# Side-chain substitutions in a minibinder against a DZANK-type domain

The target was a bacterial DZANK-type domain-containing protein, possibly represented here by a single domain. Its binding site lay in loops that combined acidic, aromatic and small polar residues.

Target sequence: MAVCNRCGKEMSDASVTTCEGNDSVTYPDGKALPTVPYDPGRLHLPKWFRCPDCNVVPGGRHHSNCDQEYCPNCGGQLISCDCFDAV

Starting binder, 91 residues: GSDEEIERFIIRLVEIIVENIVEPTVELLKKNGASKKVIKSVRLFIKSIVYGIFAIILFELRKQGKEELAEKVQKIMVELTNYIKDKFDNN

Backbone model:
Amino acid sequence: MAVCNRCGKEMSDASVTTCEGNDSVTYPDGKALPTVPYDPGRLHLPKWFRCPDCNVVPGGRHHSNCDQEYCPNCGGQLISCDCFDAV
Amino acid sequence: GSDEEIERFIIRLVEIIVENIVEPTVELLKKNGASKKVIKSVRLFIKSIVYGIFAIILFELRKQGKEELAEKVQKIMVELTNYIKDKFDNN
């Protein structure tokens, strides 16, 4: 069982194609940028391949805490990049 | 092989990954007091290996027209990757 903390959906449910509400990333300074949609081409995967971490379809918005979501500000991994360092 | 045989192989593969890679790595990082950044980098590396293995399996299953089995295997991959994430985060 893998429930997204943002939209509340079961990520392994094939009918769930995107994370509703993941339209923008807001940074500590208040800047908001559009989220980067899932692109299997960045992983060299076939065009039909759902995100291997959060299961969204190509072009869908990643579920919360997905390791494959990129930061629209720096291009690195969203969940670990320096753009959110509080201290 | 049959769909049942393929499912048993996938389950065994998951067990091997968890027991021989995930669990020992989590324990090692915990014992060494690894930083949050190191933990996230190591789990992404492990997950990248998992993605590659499952991508090959899923590609072959879909090529053979085994769409229902491919959906089951995709669900297993998603559950495994989230299990890995939870294990590393709760370290």

All structures and binding effects described here were computed, not measured. The binder met the target through helices 2 and 3. Each trial altered the best design so far and was compared with it, and substitutions were carried forward only where stated.

## The acidic residues and the N55 region

In trial 1, R43Q+Q74K was predicted to diminish binding sharply. On helix 2, the binder's R43 had formed a salt bridge with target D67, and on helix 3, Q74 had hydrogen-bonded to target N55. Neutral glutamine cannot keep a salt bridge, but the variant could not be placed reliably, and neither substitution could be singled out.

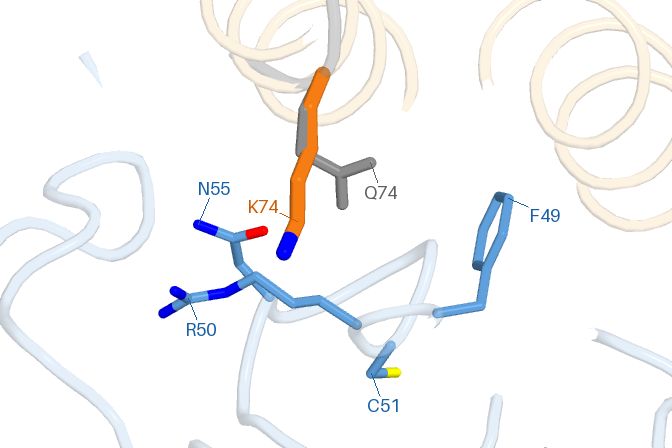
Q74K near target F49, R50, C51 and N55, laid onto the earlier pose, with the old side chain gray, the new one orange and target residues blue. Dashes in these pictures mark polar contacts in a single prediction; some don't hold up in repeat predictions, and the text doesn't count them.

Trial 2, K37L+R43L, gave a poorer predicted binder. These helix 2 residues had paired with target D82 and D67, respectively. The variant's pose was uncertain, but removing positive charge opposite these aspartates was a plausible cause.

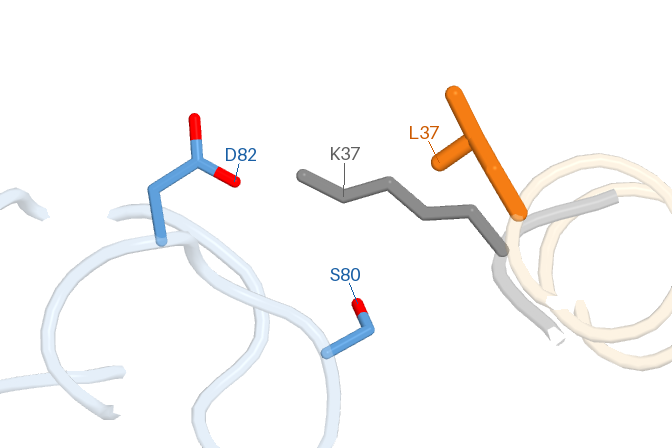
K37L near target S80 and D82, laid onto the earlier pose.

K37R, in trial 3, left predicted binding essentially unchanged. Arginine kept the salt bridge to target D82, suggesting that either basic side chain could serve there.

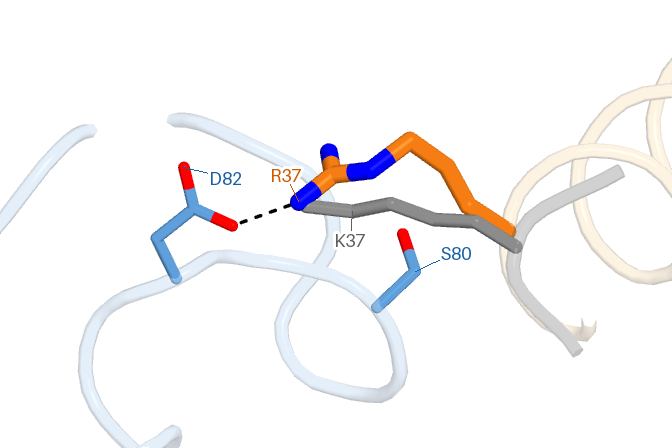
K37R with target S80 and D82.

In trial 4, R43Y+K47R was predicted to diminish binding. The binder's K47, also on helix 2, had bridged target D53 and D67. Arginine preserved that charge, whereas tyrosine removed the charge at position 43. With no dependable pose, the cost could not be divided between them.

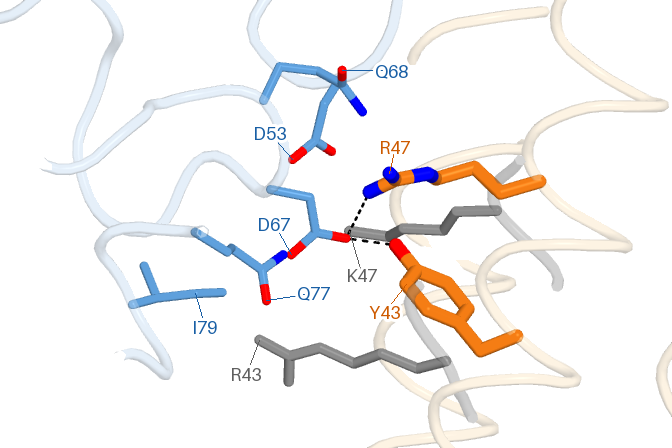
R43Y+K47R with target D53, D67, Q68, Q77 and I79.

## The P52 loop, S12 and the aromatic patch

Trial 5, T81N, made no appreciable difference to predicted binding. On helix 3, threonine had only grazed target P52 and D53, while asparagine hydrogen-bonded to the P52 backbone. Binder L44 gained contact with target D67, but binder Y51 lost its hydrogen bond to target Q68, so the changes may have offset each other.

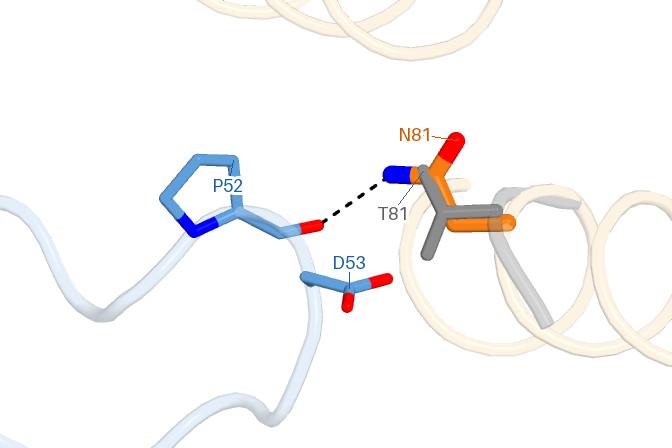
T81N with target P52 and D53.

Predicted binding also held steady with K75S in trial 6. The helix 3 lysine had rested against target S12, which the shorter serine scarcely reached, and binder V78 lost its S12 contact too. These contacts appeared dispensable.

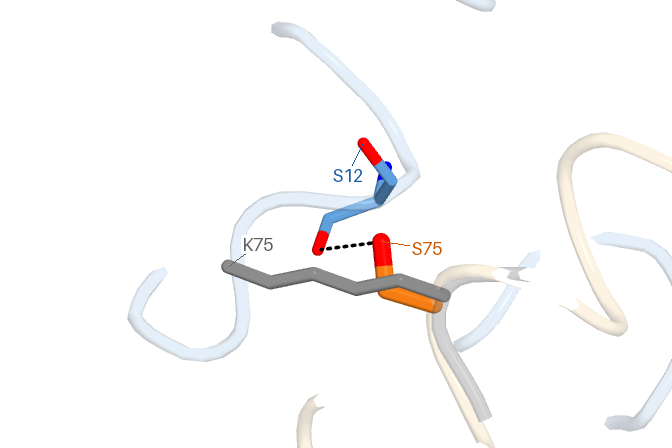
K75S with target S12.

In trial 7, F59I was predicted to boost binding and was carried forward. On helix 2, phenylalanine had lain against target P46, whereas isoleucine reached both P46 and W48. The compact, branched side chain probably fitted this nonpolar surface better than the ring.

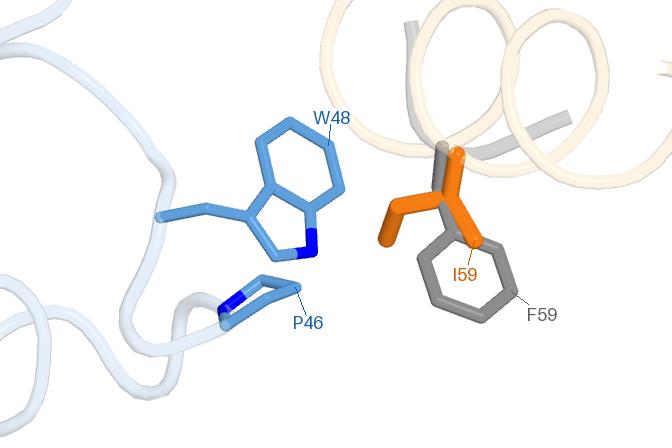
F59I with target P46 and W48.

K75L made a poorer predicted binder in trial 8. Leucine still touched target S12, but binder V78 lost that contact and binder N82 lost its hydrogen bond to the target D53 backbone. The V78 loss had been tolerated with serine, so the hydrogen bond, or a nonpolar group in polar surroundings, was a likelier explanation.

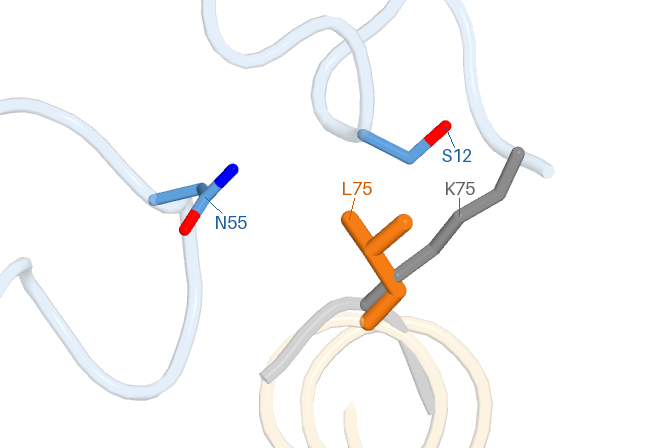
K75L with target S12 and N55.

Trial 9 combined K40Y+K47R+L58Y on helix 2 and was predicted to diminish binding greatly. Binder K40 had hydrogen-bonded to the target I79 backbone and touched S80, K47 had paired with target D53 and D67, and L58 had lain against target F49. The tyrosines may have crowded the interface, but no trustworthy pose emerged. K47R had now appeared in two poorer predicted binders, though never alone.

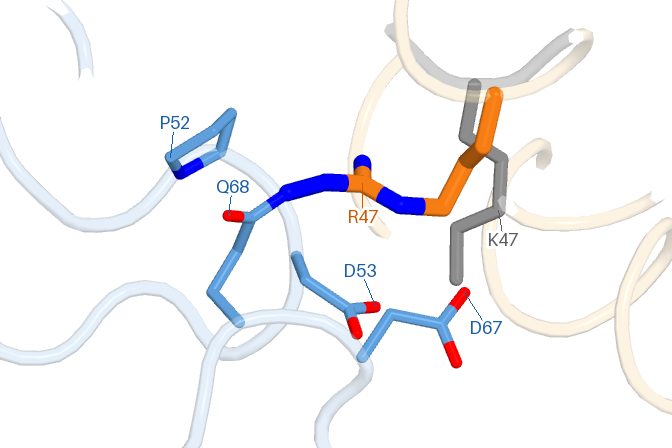
K47R with target P52, D53, D67 and Q68.

T81M, in trial 10, yielded a better predicted binder and was retained. In the model of the best design so far, threonine had hydrogen-bonded to the target P52 backbone; methionine instead lay across P52 and D53. Binder Y51 traded contact with target Q68 for target L43 and L45, and binder K85 lost a salt bridge to target D53. Since asparagine had brought no gain, nonpolar coverage seemed more useful here than hydrogen bonding.

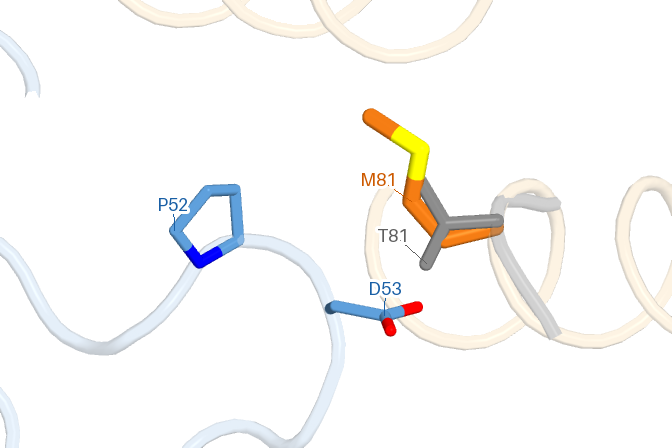
T81M with target P52 and D53.

## The surface from W48 to N55 and its margins

In trial 11, R62P+M77I was predicted to diminish binding. Binder R62, on helix 2, had touched target W48, and M77, on helix 3, had covered target F49 and P52. Neither replacement held a lasting contact. Proline may have distorted the helix, and isoleucine may have lacked reach. New contacts from binder I59, V78 and E79 to target F49, M11 and M1, respectively, did not appear to compensate.

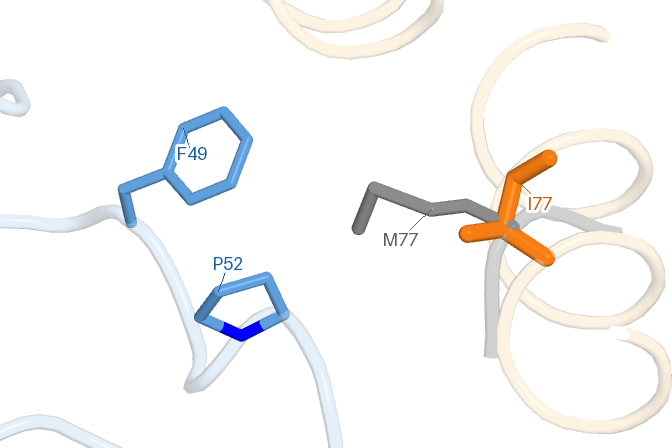
M77I with target F49 and P52.

Trial 12, K40L+M77R, produced a much better predicted binder, and both substitutions were kept. Leucine replaced the hydrogen bond to the target I79 backbone with packing against I79, while still touching S80. Arginine gave up target F49, stayed against P52 and hydrogen-bonded to N55, which binder Q74 released. Binder R43 and Y51 gained hydrogen bonds to target N65 and D53, respectively. Both new side chains seemed suited to their partners, but their contributions were not separated.

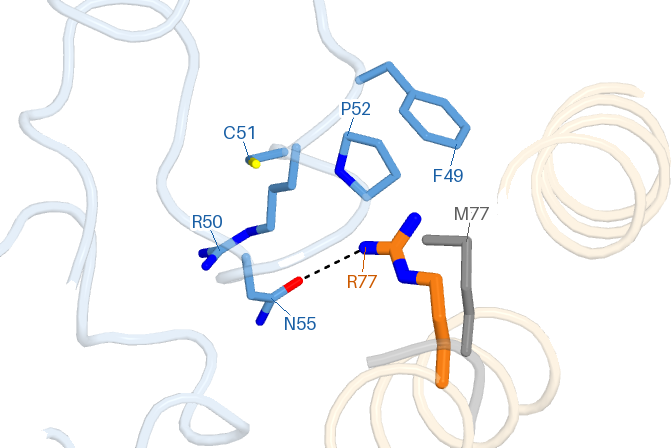
M77R with target F49, R50, C51, P52 and N55.

E23D+R62H+A70F was predicted to boost binding in trial 13 and was carried forward as a set. Position 23, on helix 1, had no persistent target contact before or after. Histidine preserved the contact with target W48, and phenylalanine on helix 3 reached W48 where alanine had not. Surrounding the tryptophan with rings may have helped, although no substitution was tested alone.

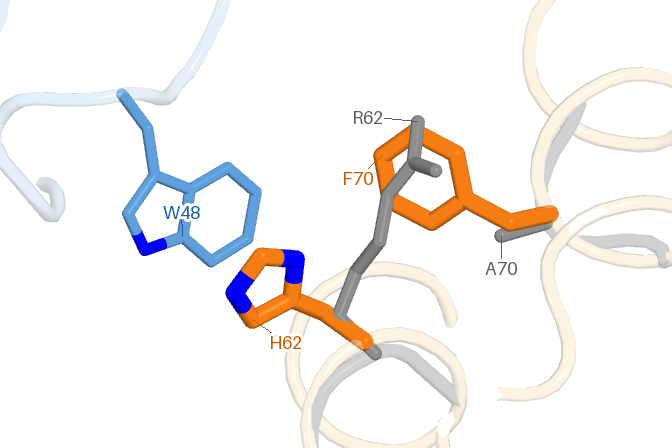
R62H+A70F with target W48.

In trial 14, R77E gave a far poorer predicted binder. Glutamate lost the hydrogen bond to target N55 and only brushed P52, while binder Y51 lost its hydrogen bond to target D53. The shorter reach, and a negative charge facing an already acidic site, probably both counted against it.

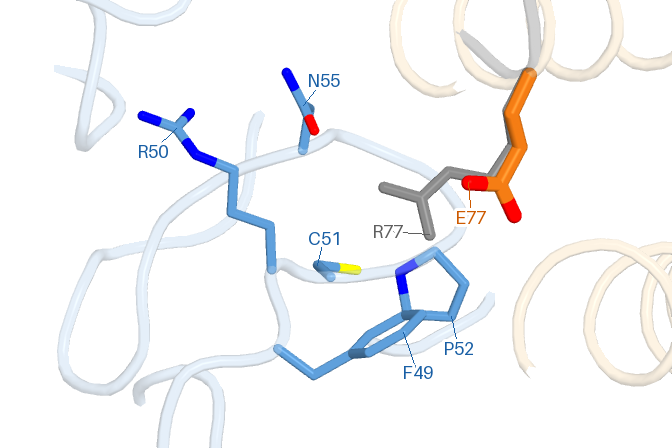
R77E with target F49, R50, C51, P52 and N55.

Trial 15, D89T, left predicted binding about level. Near the end of helix 3, aspartate had made no sustained contact and threonine merely skimmed target N65, suggesting a peripheral position.

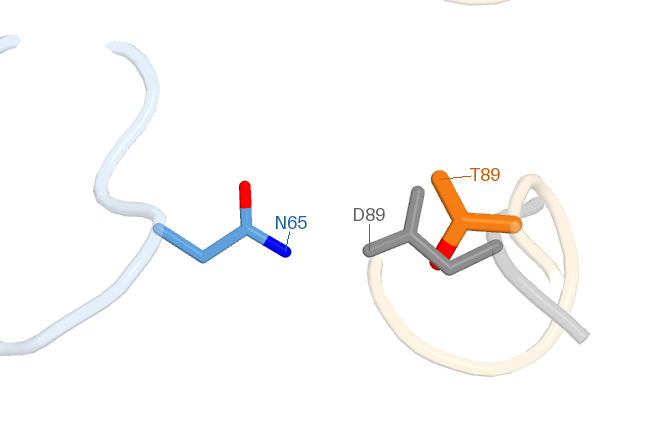
D89T with target N65.

Y51D+R77Q was predicted to diminish binding in trial 16. The helix 2 tyrosine had spanned target P52, D53 and Q68 and hydrogen-bonded to D53; aspartate touched P52 and hydrogen-bonded to Q68. Glutamine lost target N55 and hardly reached P52. Binder K85 regained its salt bridge to target D53, but reduced coverage by the shorter side chains may have outweighed this.

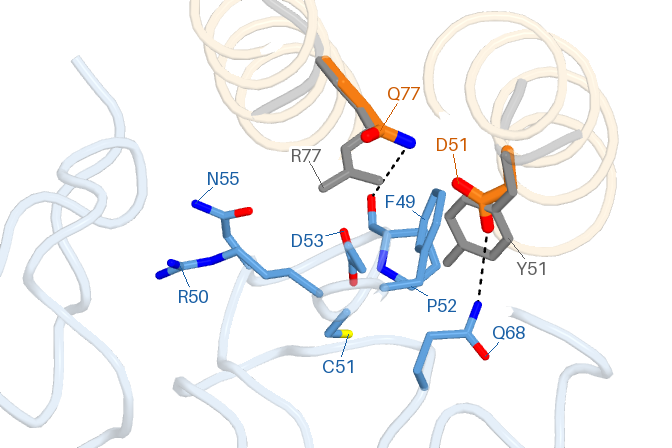
Y51D+R77Q with target F49, R50, C51, P52, D53, N55 and Q68.

In trial 17, F70L made a poorer predicted binder. Leucine still touched target W48, but binder Y51 lost its hydrogen bond to target D53. Small gains elsewhere, including the salt bridge from binder K85 to D53, apparently did not compensate. An aromatic ring probably matched the tryptophan better than an aliphatic side chain.

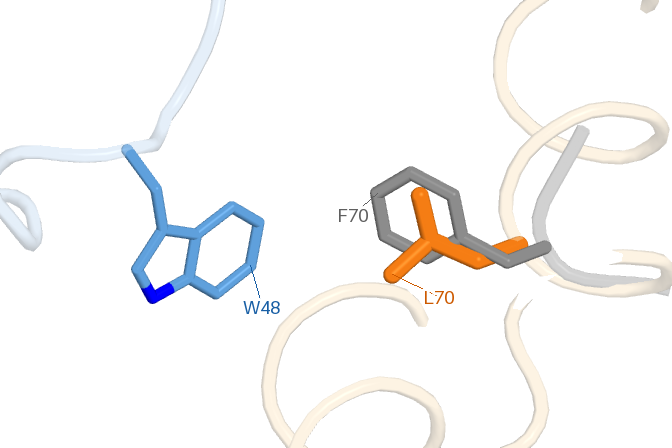
F70L with target W48.

## The interface as a whole

The best design came from trial 13 and carried E23D+K40L+F59I+R62H+A70F+M77R+T81M. It was a much better predicted binder than the starting design, with a confidently modelled interface.

Final binder: GSDEEIERFIIRLVEIIVENIVDPTVELLKKNGASKKVILSVRLFIKSIVYGIFAIILIELHKQGKEELFEKVQKIRVELMNYIKDKFDNN

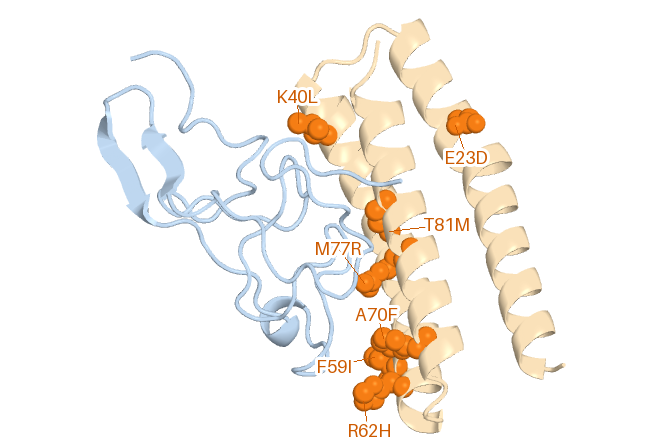
The final complex, with the target pale blue, the binder pale orange and side chains that differ from the start shown as orange spheres.

The predictions favored basic residues at binder positions 37, 43 and 47, facing target D82, D67 and D53. Lysine or arginine served at 37. Every variant lacking R43 or K47 fared worse, although each carried other substitutions. Around target P46, W48 and F49, the favored surface was nonpolar and aromatic: binder A55, L58, I59, H62 and F70, with direct support for isoleucine at 59 and phenylalanine at 70.

Along the target's P52–N55 stretch, the predictions favored large side chains: binder Y51 and R77 for combined packing and hydrogen bonding, and M81 for nonpolar coverage. Binder L40 covered target I79, while V78 and N82 met the target's N-terminal loops. They argued against glutamate at 77 and leucine at 70 or 75 and, less directly, against proline at 62, aspartate at 51 and tyrosine at 40 or 58.